# Designing a minibinder against the DNA repair dioxygenase AlkB

Target, AlkB: MAPDPLALFDSGPQTLIQDDQGGVVYRPGWLDAAQAQRWFERLRDQIPWQHQRRMMYEREVDVPRLMAHYRHDDPALHPILKVALRSVEQASGVAFTSLGLNYYRDGQDSVAPHHDRLEDLMPGYPIVLLSLGATRTMRISRQQPPRHRIDIDLQAGSLLTMSYASQLQYLHGIPKQSAALLPRISIAFRVRPRAPASPSPPLPRPTAP

Starting binder, 74 residues: MTREEEILISYIEDVLEYYEEFKQKLIEFKEKVKSGELDGKSFEEIIEEAKLIVKDFENNLEWAYEAAMYILEQ

The predicted pose of the binder on its target:
């Protein structure tokens, strides 16, 4: 069989992992390239990017990337993030409550292999990742043998949907790459669970410690 | 087999898989040099490509270790 060379570059949805909750699906070209570039430039310049720190080998070190986080209803939510949220909600049929942003300054900024904390996710609801700026490899691998590794290049304007179930079985992250890579922004949309009901009503927040 | 032994074996398997990929990339790069495919590049450009293959392997080893430690800490 002689395959159509253009079929080898299919830009439609690509199922990377199948499961009962939608799996992991990559959609290149979801956002128009020119608009993806405009969104990247505006968010790069206008989001108040923050360093985060963690303990590593009993030393406090900077997490190798910059970050920002917003609730969906934050009155300070950037207009582009409002449009992105509505667009992703329309595409997925899911009402997301949280936007997590990462800014990768070059290929040395990274995310170590992990899964999302399950207690921070509403069961059965996906995580959606919008990518802007430079293409970066995301690595997905099973936590338990047999270990299956998938590397996917997340292009500007692409959408990646990850099922809740995938967080039970797989790790993901952004491996380090060349320091010559240009910056990338990711926007992760999540549905956060509500706090469990309590038999005691919550007290008003105190005005002093 | 204990949980820790399973994690260690999985880590070793990841390292071996990355090693095989690294070996194949070096073999392919060597063949490009021998074939003349890279003759249009300066020697500095060529050696830099080789260094990137080595750096990629180092990053993959770091990834394998970080994954094992993450799983252990769960």
């Amino acid at each position: 069989m002689a395959p159509d060379p253009l079929a080898l570059f299919d830009s439609g949805p690509q199922t990377l992992i199948q499961d009962d909750q939608g799996g992991v699906v990559y959609r290149p070209g979801w956002l128009d390239a020119a608009q993806a570039q405009r969104w990247f430039e505006r968010l790069r310049d206008q989001i108040p990017w923050q360093h985060q720190r963690r303990m590593m080998y009993e030393r406090e070190v900077d997490v190798p990337r910059l970050m920002a986080h917003y609730r969906h209803d934050d009155p300070a939510l950037h207009p582009i993030l409002k449009v992105a949220l509505r667009s992703v909600e329309q595409a997925s049929g899911v009402a997301f409550t949280s936007l997590g942003l990462n800014y990768y300054r070059d290929g040395q900024d990274s995310v170590a292999p992990h899964h999302d904390r399950l207690e921070d996710l509403m069961p059965g609801y996906p995580i959606v990742l919008l990518s802007l700026g430079a293409t970066r490899t995301m690595r997905i691998s099973r936590q338990q043998p047999p270990r299956h590794r998938i590397d996917i290049d997340l292009q500007a304007g692409s959408l990646l949907t990850m099922s809740y179930a995938s967080q039970l079985q797989y790790l993901h992250g952004i491996p380090k790459q060349s320091a010559a890579l240009l910056p990338r922004i990711s926007i992760a949309f999540r549905v956060r669970p509500r706090a469990p009901a309590s038999p005691s009503p919550p007290l008003p927040r105190p005005t002093a410690p | 087999m204990t949980r820790e032994e399973e994690i260690l074996i999985s880590y070793i398997e990841d390292v071996l898989e990355y090693y095989e990929e690294f070996k194949q990339k070096l073999i392919e790069f060597k063949e490009k040099v021998k074939s003349g495919e890279l003759d249009g590049k300066s020697f500095e450009e060529i050696i830099e490509e080789a260094k990137l293959i080595v750096k990629d392997f180092e990053n993959n080893l770091e990834w394998a270790y970080e994954a094992a430690m993450y799983i252990l800490e769960q």

Residues numbered above 100 are the target's; lower numbers are the binder's unless stated otherwise. The binder's helix 1 faces a basic patch formed by R139, R147 and R149. Helix 2 lies along the P113–H115 loop, the strand carrying L171 and G173, and the loop holding P175 and K176.

Every structure and outcome here is a computational prediction, untested by experiment. Each design is made from the running best, initially the starting binder, and compared with it.

## The two helices and the histidine loop

Q: What happens with E17L in helix 1, plus N59M and Y70R in helix 2?

A: The mutations are predicted to impair binding severely and are discarded. E17 originally forms a salt bridge with R149, N59 hydrogen-bonds to the K176 backbone, and Y70 rests against H114, H115 and L171. The mutant cannot be placed reliably on the target, so its contacts are unknown and no one mutation can be blamed.

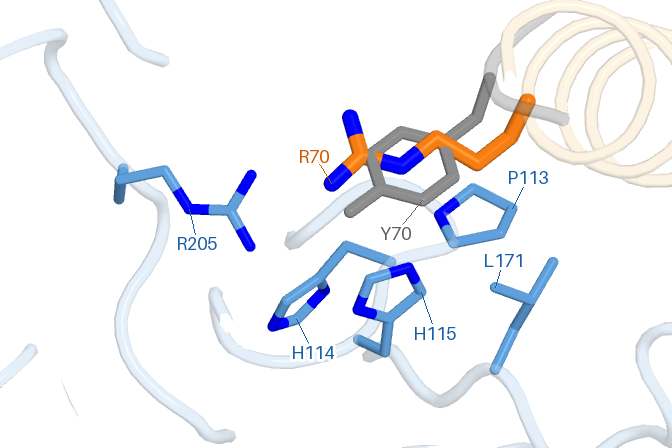
Y70R near target P113, H114, H115 and L171, with the old side chain in gray, the new in orange and target residues in blue. Each close-up shows one of several predicted models, with close polar atoms joined by dashes; the text goes by what most predictions agree on, which may be fewer bonds.

Q: What does E66L do in helix 2?

A: Predicted binding is essentially unchanged, so E66 stays. Both side chains lean on P113, suggesting that this contact does not need a charge.

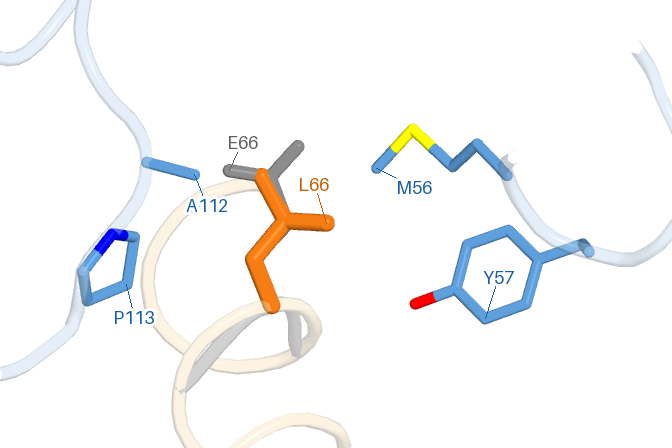
E66L with target M56, Y57, A112 and P113.

Q: How do D14T, N59D and Y70F fare together?

A: The modelled interface deteriorates, and the design is dropped. T14 loses the salt bridge to R147, D59 leaves K176, and the E62–K176 salt bridge also disappears. F70 keeps the ring contacts but, lacking a hydroxyl, no longer hydrogen-bonds to the H115 backbone. Any of these losses could contribute.

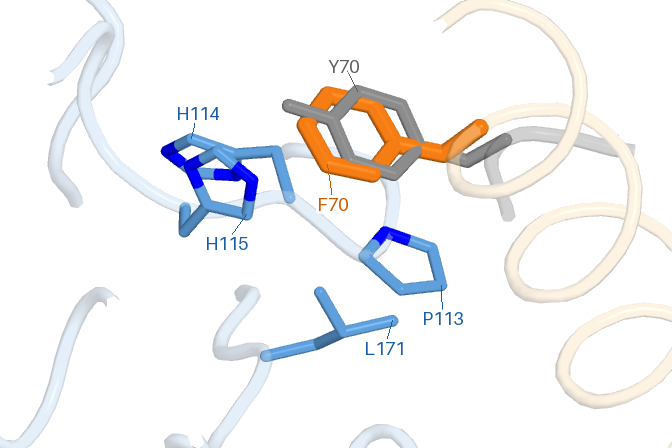
Y70F with target P113, H114, H115 and L171.

Q: What follows from combining E21A, E62K and E66D?

A: The modelled interface holds about level, and the starting binder remains the running best. Salt bridges from E21 to R149 and E62 to K176 vanish, while D66 still touches P113. Meanwhile E13 and E17 engage R147. The lost bridges may be dispensable, or the new contacts may compensate.

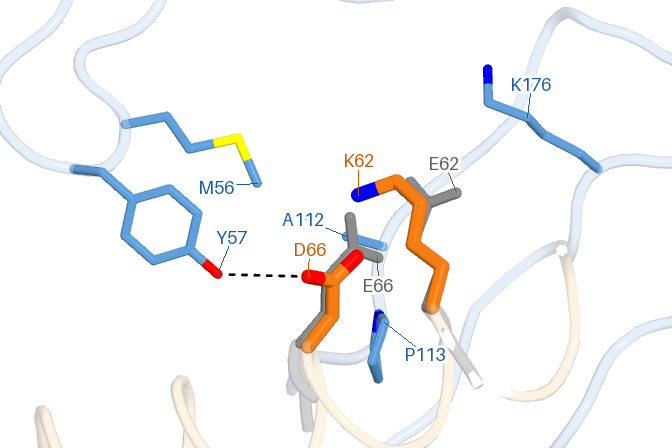
E66D and E62K with target M56, Y57, A112, P113 and K176.

Q: What about Y70N alone?

A: It is predicted to impair binding and is not kept. Asparagine still touches L171 and hydrogen-bonds to the P113 backbone, but gives up both histidines. A small amide apparently cannot replace the tyrosine's broad surface and reach.

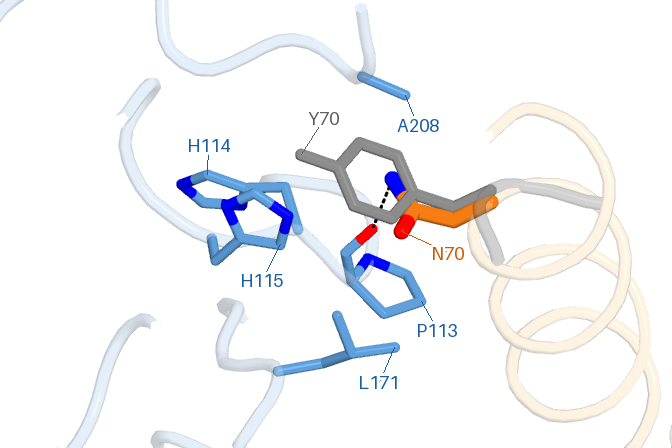
Y70N with target P113, H114, H115 and L171.

## The start of helix 1 and the middle of helix 2

Q: How does E6L, early in helix 1, affect the complex?

A: The modelled interface improves, making this the running best. E6 has no lasting contact, and leucine only grazes P145. S10 settles against R147, while D14 loses its packing there and the E62–K176 bridge opens. These shifts do not clearly explain the gain.

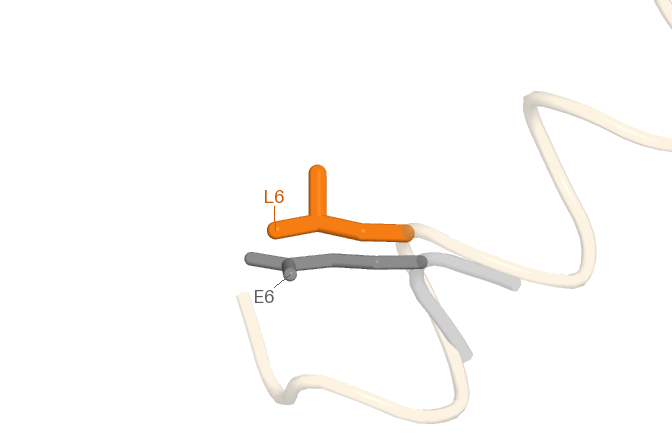
E6L, with no target residue near enough to be drawn.

Q: What is the effect of A67S in helix 2?

A: It makes no appreciable difference to predicted binding, and A67 is retained. Serine touches P113 just as alanine does, and its hydroxyl finds no partner.

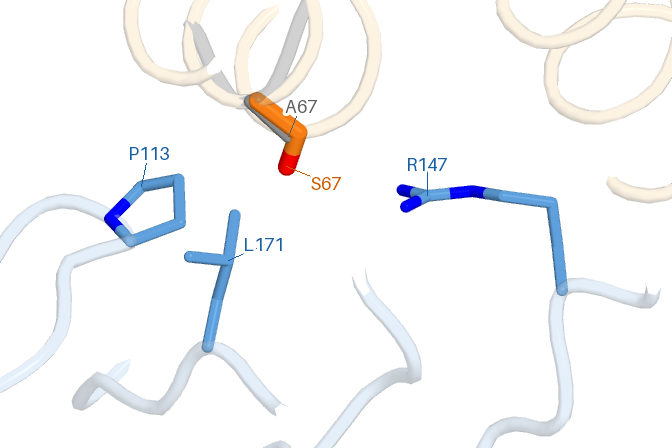
A67S with target P113, R147 and L171.

Q: How does N59Q perform?

A: Binding is predicted to be impaired, so N59 stays. In the running best, asparagine only brushes K176; the longer glutamine brushes K176 and Q108. Such faint contacts leave the decline unexplained.

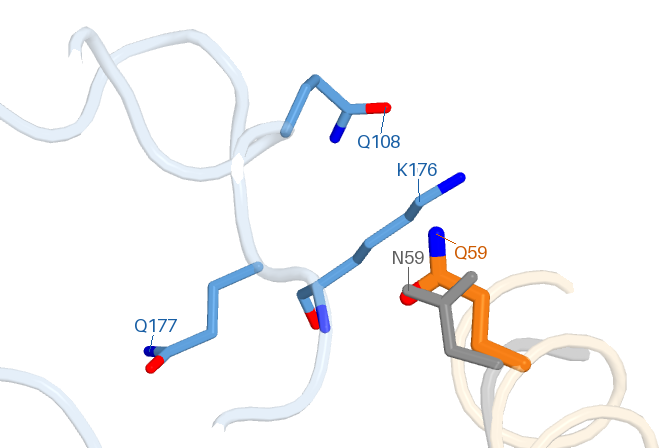
N59Q with target Q108, K176 and Q177.

Q: What comes of E13D, W63F and I71L?

A: Together they are predicted to improve binding, and all three enter the running best. F63 keeps the tryptophan's contacts with P113, R139, G173 and P175, while releasing A112 and I174. L71 meets Q143 and L171 as isoleucine does, and D13 stays at the fringe of P145 and R147. Elsewhere, E62 regains its bridge to K176 and E66 reaches A112. The smaller ring may let helix 2 seat better, but its contribution is not isolated.

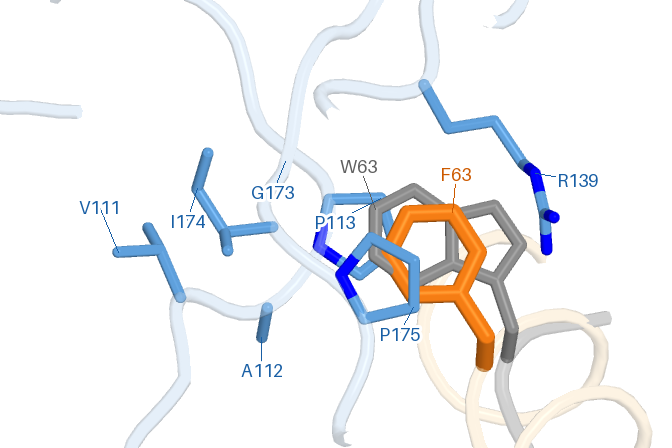
W63F with target A112, P113, R139, G173, I174 and P175.

## Around target R139

Q: What does Y18M do in helix 1?

A: The modelled interface deteriorates, so Y18 is kept. Tyrosine hydrogen-bonds to R139 and lies against both R139 and R149, whereas methionine only skims them. An aromatic ring with a hydroxyl probably suits these flat, charged arginine groups better than a flexible nonpolar chain.

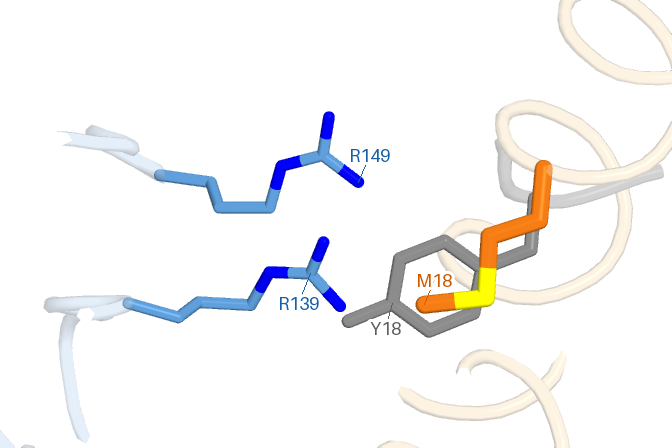
Y18M with target R139 and R149.

Q: How does the interface respond to N60Q in helix 2?

A: This mutation is predicted to impair binding and is set aside. Both amides hydrogen-bond to R139, but the S10–R147 and E66–A112 contacts lapse as D13 and E17 engage R147. The extra methylene may shift the helices, though the contacts establish no clear cause.

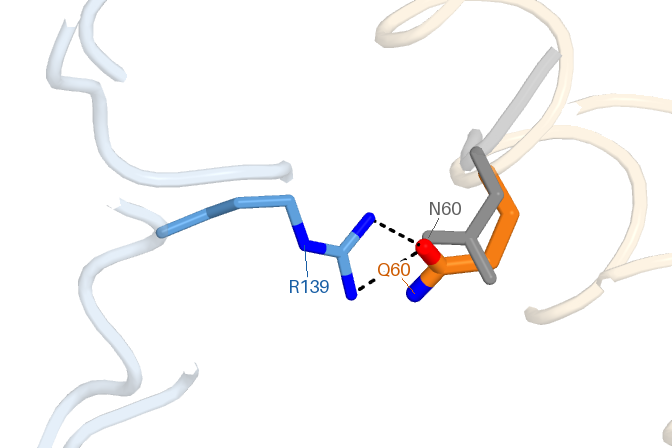
N60Q with target R139.

Q: What results from E58K, F63W and L71R, all in helix 2?

A: The modelled interface deteriorates sharply, and none is adopted. Position 58 stays clear of the target, W63 regains A112, and R71 adds hydrogen bonds to S141 and the R142 and Q143 backbones. Extra bonds evidently do not guarantee a better model. Bulk or added positive charge near a basic surface could be responsible, but the mutations cannot be separated.

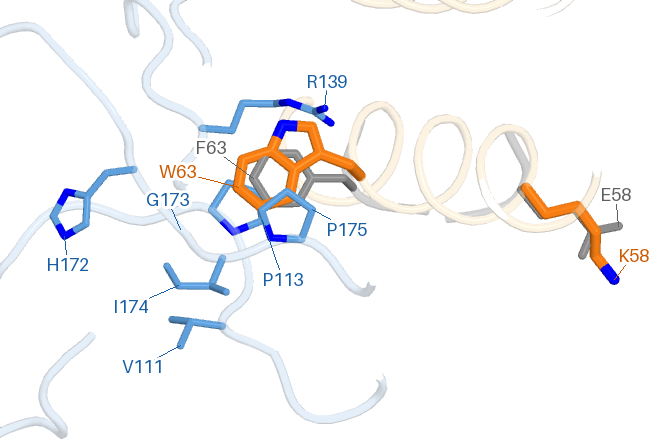
F63W and E58K with target P113, R139, G173 and P175.

## Along helix 2 and beside target R147

Q: What happens with A67R?

A: It is predicted to improve binding and joins the running best. Alanine touches only P113. Arginine keeps that contact, extends over L171, and hydrogen-bonds to S141 and the R142 backbone. Since serine changes little here, length combined with a polar tip probably matters. R147 brings a like charge close by, but its new contacts with S10, D13 and E17 may help offset that repulsion.

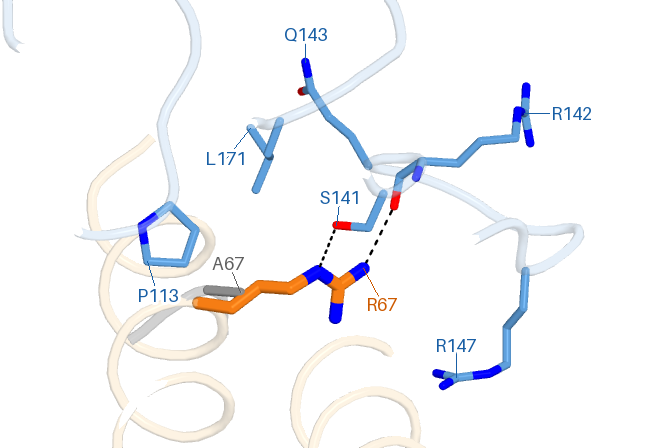
A67R with target P113, S141, R142, R147 and L171.

Q: How do S10D, D13E and R67A compare with the running best?

A: Predicted binding is greatly impaired, and the design is rejected. E13 gains a salt bridge to R147, but D10 loses the serine's backbone hydrogen bond with that residue. A67 withdraws from S141, R142 and L171. Losing the arginine probably contributes, given its benefit alone, though the helix 1 mutations may add to the cost.

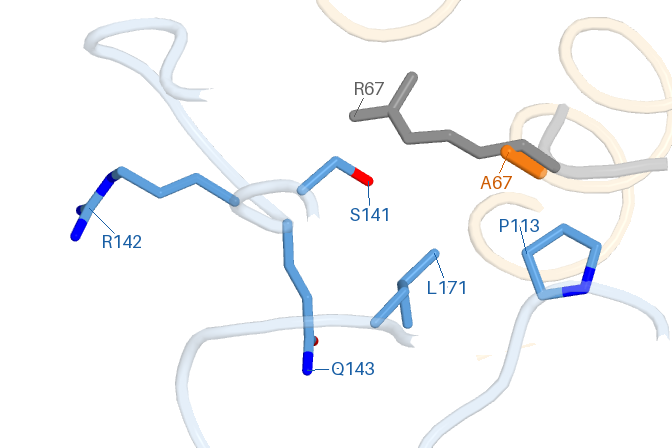
R67A with target P113, S141, R142 and L171.

Q: What does F63L do?

A: The modelled interface deteriorates markedly, so F63 remains. Leucine touches P113 and P175 but no longer reaches R139 or G173. N59 also loses its hydrogen bond to the K176 backbone, and E66 leaves P113. An aromatic ring, present in both phenylalanine and tryptophan, seems needed to span this patch and steady the neighboring contacts.

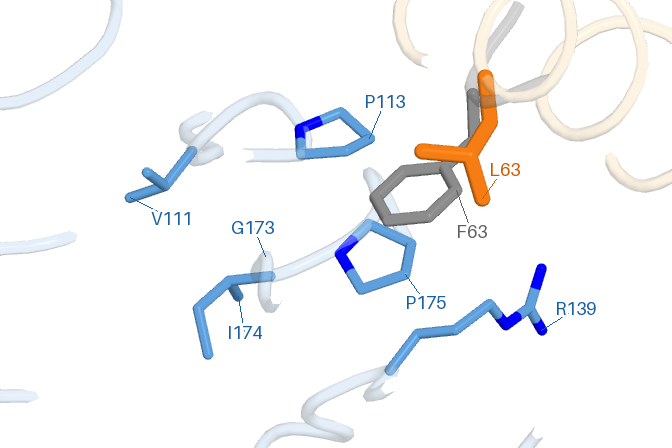
F63L with target P113, R139, G173 and P175.

Q: What is the outcome of E21V, Y65W and L71G?

A: A severe impairment of binding is predicted, and the running best stands. Beforehand, E21 pairs with R149, Y65 grazes target Y57, and L71 rests on Q143 and L171. The mutant yields no trustworthy arrangement on the target. Glycine removes a packing side chain and tends to destabilize helices, making it a plausible but unproven cause.

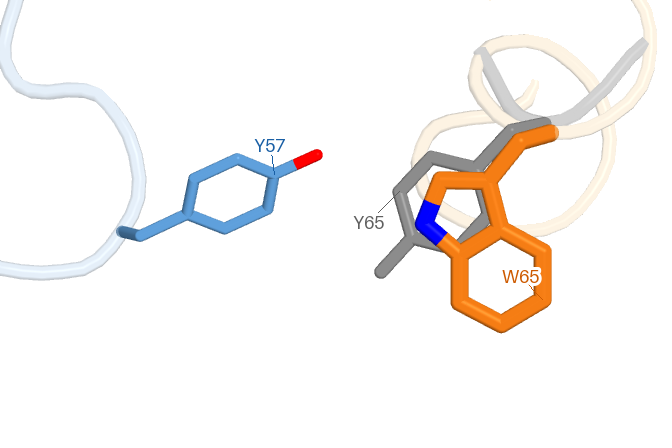
Y65W near target Y57, with the variant overlaid on the earlier design's pose.

Q: How does Y70V fare?

A: The modelled interface deteriorates, and Y70 is retained. Valine touches only L171, losing both histidines and the hydrogen bond to the H115 backbone; R67 also slips off L171. As with asparagine, a short side chain appears unable to reach the histidines.

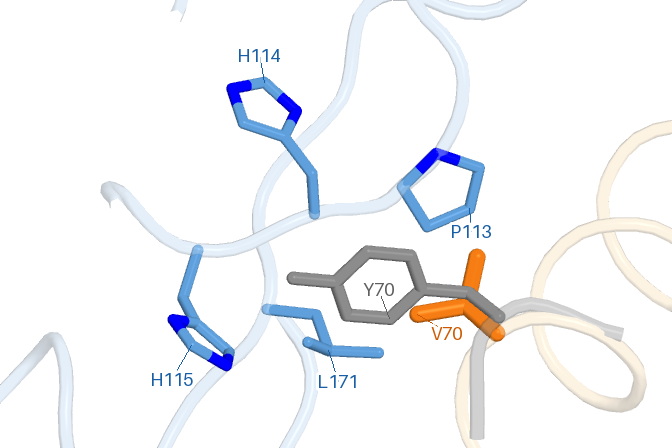
Y70V with target P113, H114, H115 and L171.

## What AlkB wants from a binder

The best design overall carries E6L, E13D, W63F, A67R and I71L. It is predicted to bind far better than the starting binder, and its interface is modelled with confidence.

Final binder: MTREELILISYIDDVLEYYEEFKQKLIEFKEKVKSGELDGKSFEEIIEEAKLIVKDFENNLEFAYERAMYLLEQ

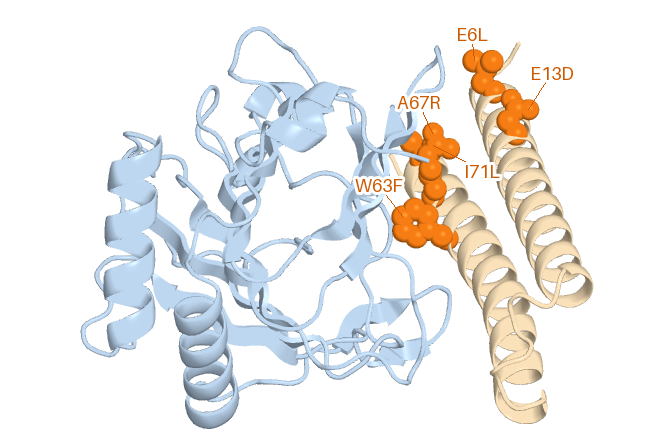
The final complex, with the target in pale blue, the binder in pale orange and side chains that differ from the start as orange spheres.

On helix 2, the predictions favor an aromatic ring at 63 spanning P113, R139, G173 and P175, with phenylalanine in the best design. They favor arginine at 67 reaching S141 and the R142 backbone, and tyrosine at 70 against H114, H115 and L171. Asparagine is preferred to glutamine at 59 and 60, beside K176 and R139 respectively. Leucine or isoleucine at 71 covers Q143 and L171.

On helix 1, the predictions favor tyrosine at 18 against R139 and, for unclear reasons, leucine at 6. Acidic residues at 14, 17 and 21 complement R147 and R149, although none is shown to be essential individually. Positions 21, 62 and 66 tolerate some substitutions.

The models argue against leucine at 63, methionine at 18 and short side chains at 70. Arginine or glycine at 71 also warrants caution, though each appears only alongside other mutations.